A tyrosine on a β-strand stands out at this site on the DUF2283 domain-containing protein from Bacillaceae, with a pair of isoleucines and several acidic side chains on the same binding surface. The binder is a 63-residue minibinder. Every structure and outcome here is a computational prediction, with nothing measured.

Target sequence: MADINFEQITYDVEDEIGYIYLTEPEKFDYYTEQLPENEEIILDLGKEVPVVGVELGGDSAKKIATLSDEQKRFVKKTDDYGHNYFSFRLEDKPVKQSISYERIIEVKFLFADDECEDFIGIEVYSNDPNYTFLGCERDEGGKSKGIFRKIKERFGK

Starting binder: MAPLFARVRIPLDELEEILEELDFPVEARYEQEGDTADVRFDFERPSERFAIIRRIREVEERR

In the starting model, the binder's N-terminus lies against target Tyr19 and Tyr21. Its first strand pairs with the backbone of target Thr32, while binder Arg7, Arg9 and Asp38 surround that tyrosine, target Tyr31. The binder's second helix covers target Ile17 and Ile42 and offers arginines to the nearby acids. All swaps are in the binder, and each design is compared with the current lead, initially this starting sequence.

Judged against the current lead, P3R with P46L and R57K confers much weaker predicted binding. The model cannot place this binder reliably, so there are no new contacts to inspect. Binder Pro3 had rested on target Tyr19, Pro46 on target Asp15 and Ile17, and Arg57 on target Gln34 and Pro36. Losing both prolines may loosen the backbone where it meets the target.

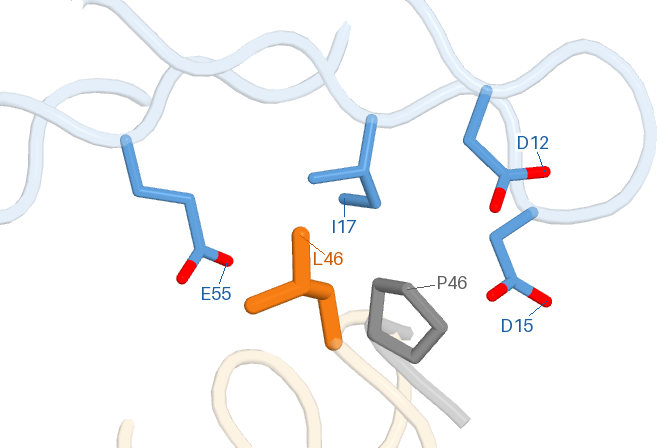
P46L near target Asp12, Asp15, Ile17 and Glu55, with the old side chain gray, the new one orange and target residues blue. Throughout, dashed lines are the polar contacts of just the one model drawn; the discussion ignores those that don't recur across predictions.

R45Q, F50N and I53V together render the binder far less potent in prediction, with no dependable docking. Gln45 lacks the charge for the loop's salt bridge to target Asp15. On the helix, small, polar Asn50 replaces a ring that covered target Ile17 and Ile42, and Val53 shortens another side chain touching Ile42. Any of these could contribute.

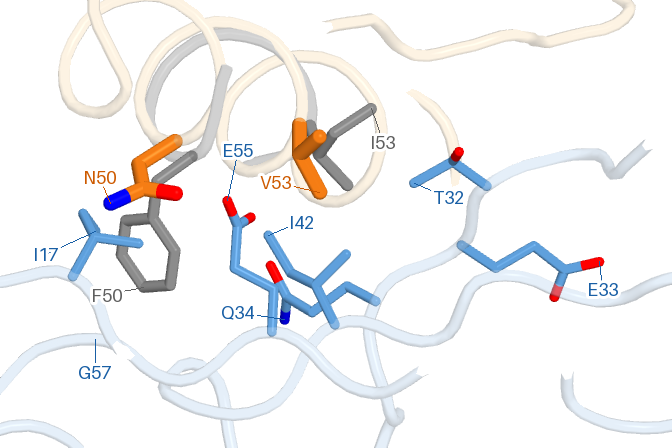
F50N and I53V overlaid on the lead's pose, with target Ile17, Thr32, Gln34, Ile42 and Glu55.

M1G, F5I and R49K, placed in the current lead, favorably shift predicted binding. Binder Gly1 keeps the hydrogen bond to target Tyr21, which only needs backbone. Ile5 trades the ring's contact with target Tyr30 for a backbone hydrogen bond. Lys49 gives up a hydrogen bond to target Thr32 but keeps the salt bridges to target Asp44 and Glu55, and now lies against Thr32, Ile42 and Glu55. The helix may simply sit more snugly, since binder Pro46 also reaches target Asp12 and Phe50 reaches target Leu56. All three swaps carry forward as the current lead.

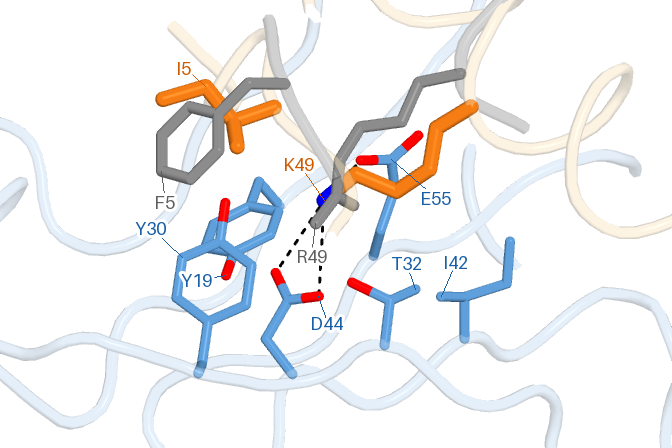
R49K and F5I among target Tyr30, Thr32, Ile42, Asp44 and Glu55.

A6G, V8I and R9Y, all in the first strand, seem to hurt predicted binding badly. Binder positions 6 and 8 only graze the target before and after. Arg9, however, both lay against target Tyr31 and hydrogen-bonded to it, whereas Tyr9 makes no lasting contact. Binder Arg7 also drops its hydrogen bond to Tyr31 and pairs with target Asp29. The grip on the tyrosine looks weaker, and glycine may destabilize the strand too.

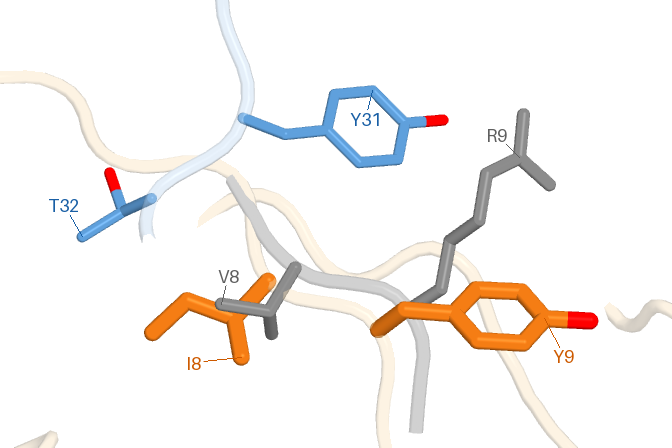
R9Y and V8I beside target Tyr31 and Thr32.

With R9V, D38W and S47H, the binder is predicted to bind less readily. Val9 loses touch with target Tyr31, and Trp38, on the third strand, leans on that ring without the hydrogen bond Asp38 made. On the helix, His47 keeps the backbone hydrogen bond to target Asp15 but loses the one from the serine hydroxyl. The added bulk apparently does not repay the lost polar contacts.

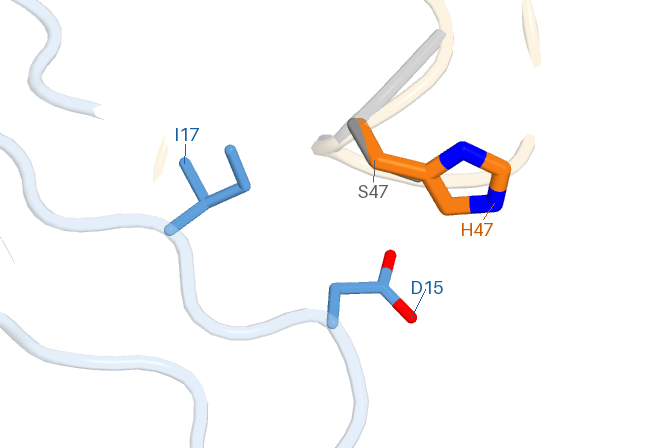
S47H next to target Asp15 and Ile17.

Against the current lead, P3M with V8S and S47Y confers greatly diminished predicted binding, and the binder's placement becomes uncertain. Binder Pro3 had nestled against target Tyr19 and Tyr21, the kind of aromatic surface that suits a proline ring. Tyr47 is probably too large to copy serine's bond to target Asp15. Val8 hardly meets the target, so any cost of serine there may lie in the binder's fold.

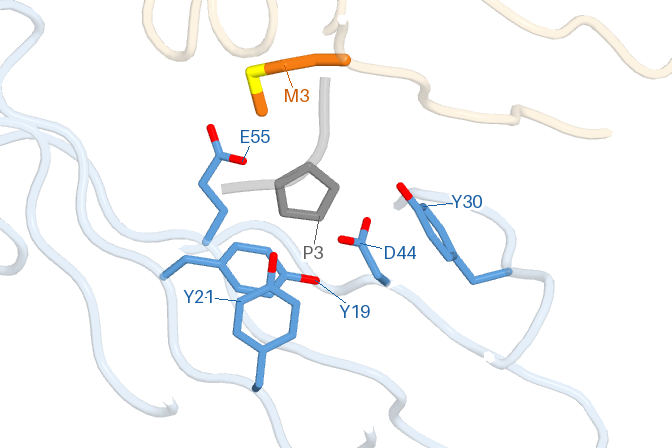
P3M overlaid on the lead's pose, near target Tyr19, Tyr21 and Tyr30.

A6S, R9K and K49E leave the binder much less potent in the model, which finds no trustworthy complex. Charge reversal is the obvious suspect, because Glu49 would face target Asp44 and Glu55, the acids that Lys49 paired with. Still, the design also removes the arginine on target Tyr31 and alters the strand beside target Thr32, so the blame is shared.

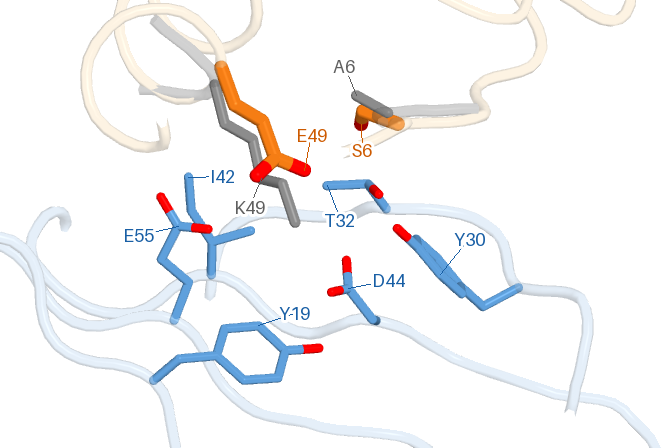
K49E and A6S overlaid on the lead's pose, with target Thr32, Ile42, Asp44 and Glu55.

Putting P3A, I5M and P46E into the current lead shifts predicted binding sharply for the worse. No reliable arrangement emerges. Ala3 offers the target's tyrosines less surface, and methionine lacks the β-branching that suits strand position 5. Glu46 brings negative charge to where proline touched target Asp12, Asp15 and Ile17, so repulsion is plausible.

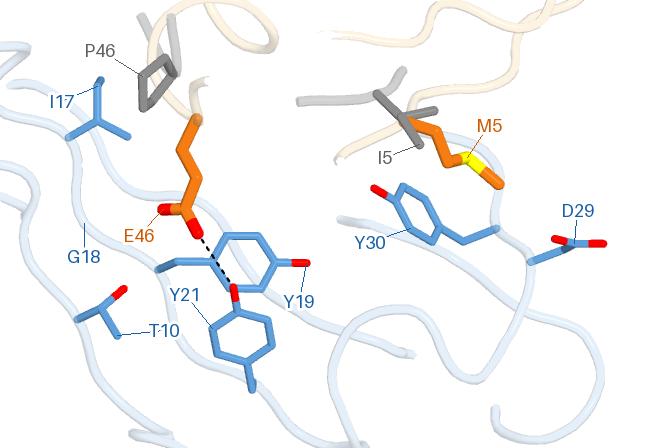
P46E and I5M with target Thr10, Ile17, Tyr19, Tyr21 and Tyr30.

V8I, S47L and K49H appear to do serious harm to predicted binding, leaving the docking unresolved. Ile8 is a mild change at the edge of the interface. Leu47, though, has no hydroxyl for target Asp15, and histidine, shorter than lysine and mostly neutral, is a poor stand-in between target Asp44 and Glu55.

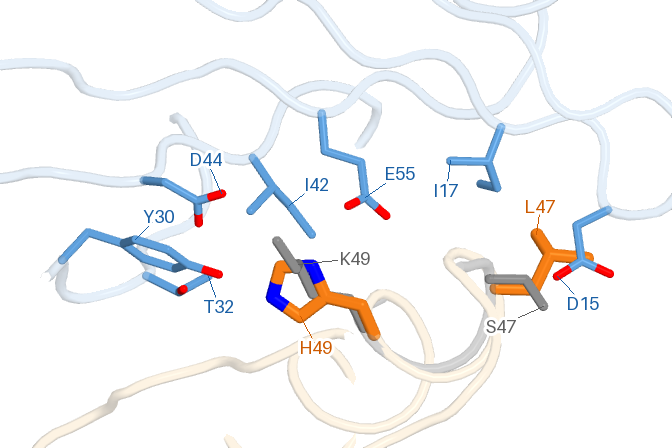
K49H and S47L overlaid on the lead's pose, near target Asp15, Ile17, Asp44 and Glu55.

Carrying A2D, P3Y and D38M, the binder is expected to bind far less readily, and the model settles on no convincing position for it. Binder Ala2 and Pro3 had formed a compact nonpolar contact with target Tyr19, which a charge and a bulky ring could disrupt. Met38 also cannot reproduce aspartate's hydrogen bond to target Tyr31.

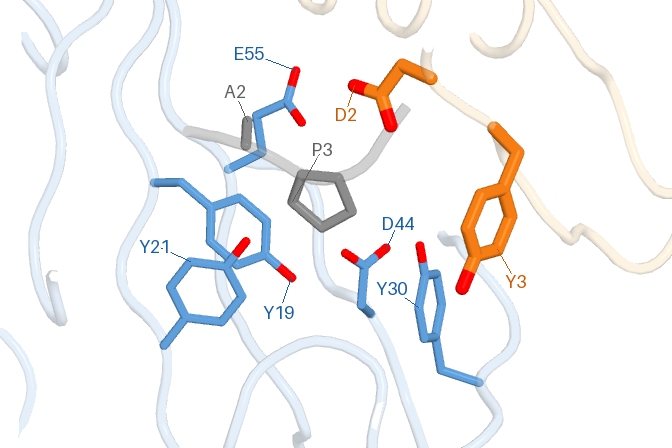
P3Y and A2D overlaid on the lead's pose, beside target Tyr19, Tyr21 and Tyr30.

Compared with the current lead, G1A with K49E and F50Y confers a large loss of predicted binding. The complex is too uncertain to read. Ala1 should still be able to offer its backbone to target Tyr21. The likelier problems are an acid again facing target Asp44 and Glu55, and a hydroxyl added to the ring that sat on target Ile17 and Ile42.

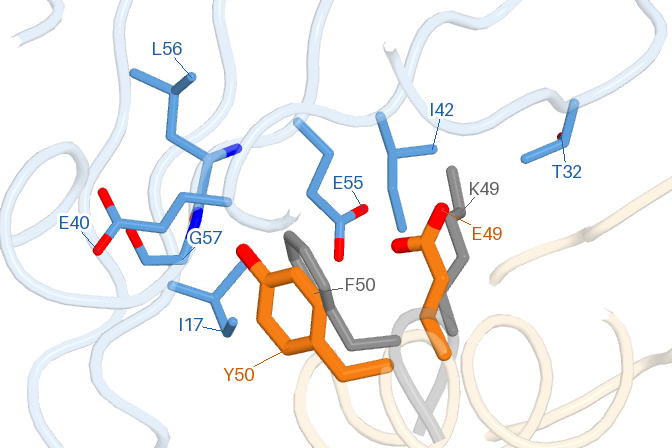
F50Y and K49E overlaid on the lead's pose, among target Ile17, Thr32, Glu40, Ile42 and Glu55.

K49R, F50L and I53L render the binder neither clearly more nor less potent in prediction. Arg49 keeps the salt bridges and regains the hydrogen bond to target Thr32. Leu50 covers less than phenylalanine but holds target Ile17 and Ile42, while Leu53 keeps target Thr32 and Ile42 and lets go of Gln34. Preserving the charge and the central hydrophobic contact seems sufficient here. The lead stays unchanged.

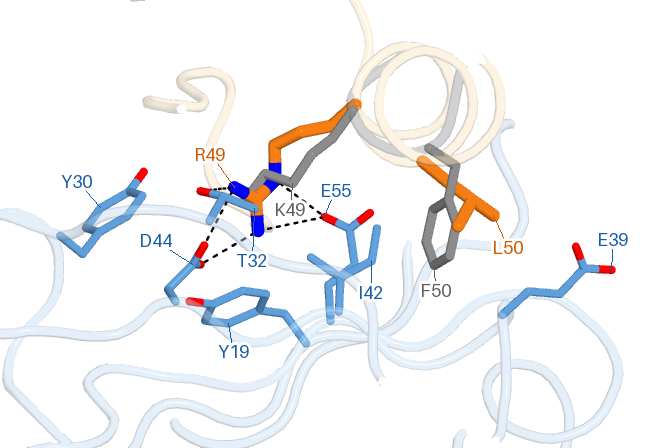
F50L and K49R with target Thr32, Glu39, Ile42, Asp44 and Glu55.

A6V, F50L and R57I, added to the current lead, move predicted binding strongly in the unfavorable direction, without a credible docked structure. Leu50 was tolerated in the previous design, which points toward its companions or the combination. Binder Arg57 had hydrogen-bonded to target Gln34 and paired with target Glu39, and isoleucine can do neither. Val6 might also crowd target Thr32.

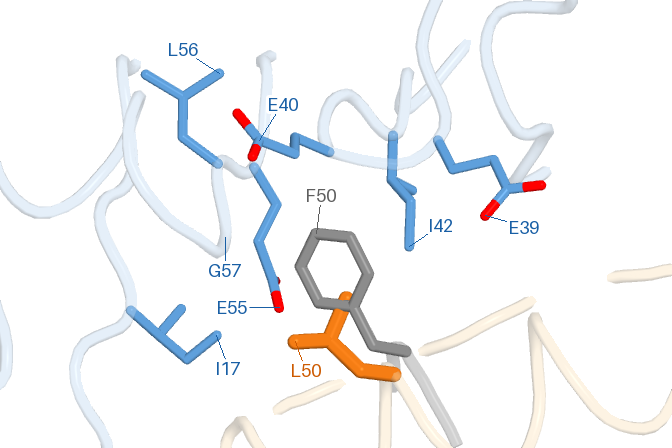
F50L overlaid on the lead's pose, near target Ile17, Glu40, Ile42, Glu55 and Leu56.

D13E, R45K and K49R seem to matter little for predicted binding. Position 13, in the binder's first helix, stays off the target. Lys45 still touches target Asp15 but loses the salt bridge, while Arg49 hydrogen-bonds to target Thr32 and binder Arg54 pairs with target Glu39. These gains and losses may cancel, and none of the swaps is kept.

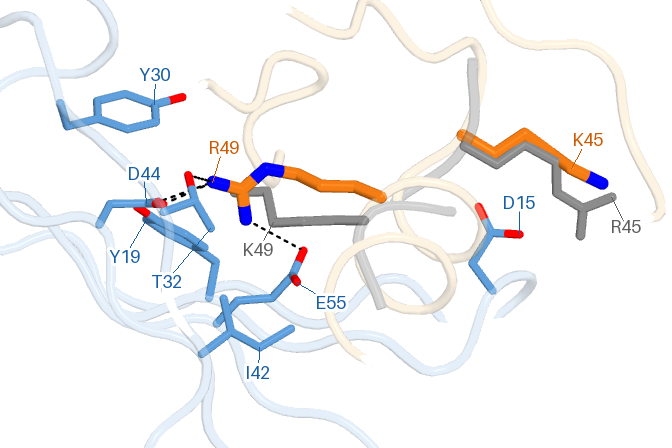
K49R and R45K with target Asp15, Thr32, Asp44 and Glu55.

Given I5F, E48Q and K49R, the binder binds less readily in the prediction. Phe5 returns to leaning on target Tyr30 and loses isoleucine's backbone hydrogen bond, while binder Pro3 slips off target Tyr21. Helix position 48 makes no lasting contact either way, and Arg49 keeps its salt bridges. Since Arg49 has appeared in designs that held level, I suspect Phe5, although it is not isolated.

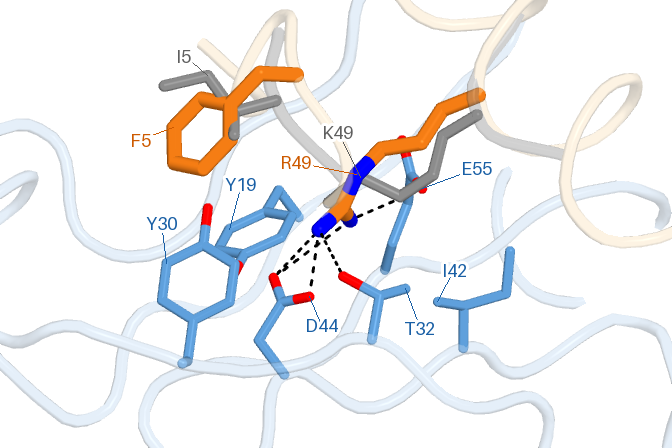
K49R and I5F near target Tyr19, Tyr30, Thr32, Asp44 and Glu55.

Measured against the current lead in the model, R45K with K49R and I53V confers much poorer predicted binding. Lys45 now only brushes target Asp15, Arg49 keeps its salt bridges but not target Thr32, and Val53 loses Thr32 as well. The same Lys45 and Arg49 were harmless alongside D13E, so valine is the strongest suspect. It is shorter than isoleucine and a poorer helix former.

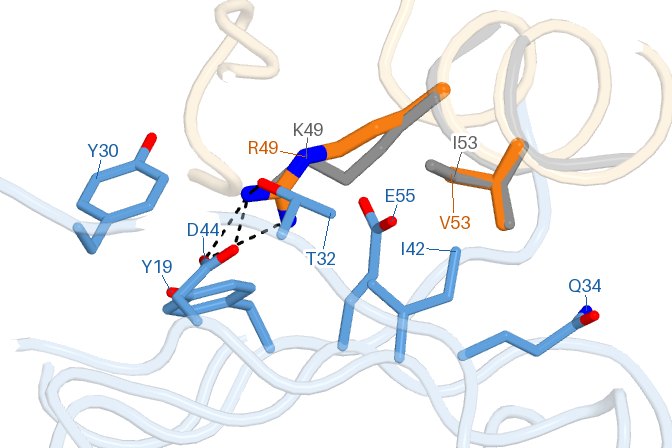
K49R and I53V with target Thr32, Gln34, Ile42, Asp44 and Glu55.

A6Q, R7Q and I53V make the binder far less potent by prediction. Gln6 gains contact with target Thr32, and Gln7 keeps the backbone pairing there but loses the hydrogen bond to target Tyr31. Val53 again holds target Gln34 and Ile42 while falling short of Thr32. These modest contact changes don't fully explain so large a drop, but valine is a recurring feature.

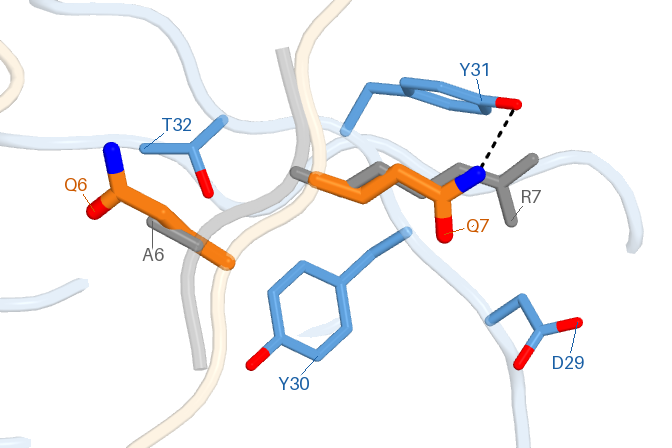
R7Q and A6Q beside target Asp29, Tyr30, Tyr31 and Thr32.

F50M, I52V and E58R, placed in the current lead, shift predicted binding favorably. Flexible Met50 touches everything phenylalanine did, including target Ile17 and Ile42, and Val52 stays off the target. Arg58 turns a noncontacting acid on the helix into a salt bridge with target Glu39. Nearby, binder Ile53 reaches target Glu33 and Arg57 returns to target Pro36. The better charge match is a plausible cause, though the swaps were not separated. Binder Arg7 loses its hydrogen bond to target Tyr31, so that bond looks dispensable. These swaps are kept.

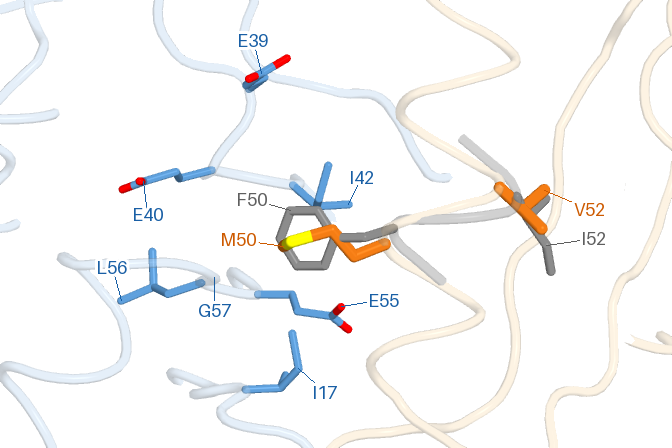
F50M and I52V with target Ile17, Glu39, Glu40, Ile42, Glu55 and Leu56.

That design is the best overall, combining M1G, F5I, R49K, F50M, I52V and E58R. It is predicted to bind better than the start, with a confidently modelled interface.

Final binder: GAPLIARVRIPLDELEEILEELDFPVEARYEQEGDTADVRFDFERPSEKMAVIRRIRRVEERR

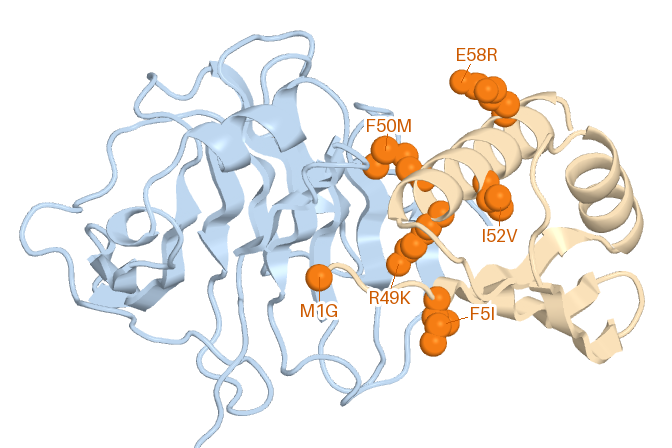
The final complex, with the target pale blue, the binder pale orange and side chains that differ from the start as orange spheres.

So what does this target want? The predictions favor a binder helix with a hydrophobic center and positive surroundings. Binder position 50 covers target Ile17 and Ile42 with methionine or phenylalanine, and leucine can be tolerated. Position 53 does well with isoleucine or leucine, long enough to reach target Thr32. Position 49 needs lysine or arginine for target Asp44 and Glu55, and arginines at 54, 57 and 58 suit the region around target Glu39 and Gln34. At target Asp15, the favored binder motif is Arg45, Pro46 and Ser47.

Along the strand, the models favor binder Ile5 and the backbone pairing at position 7, with Arg9 and Asp38 hydrogen-bonding to target Tyr31 and compact Ala2 and Pro3 against target Tyr19. They disfavor acids at binder positions 46 and 49, polar groups at 50, valine at 53, bulk at 47 and replacing either interface proline. Since every design changed several residues together, treat these as patterns across the predictions rather than proven single-residue effects.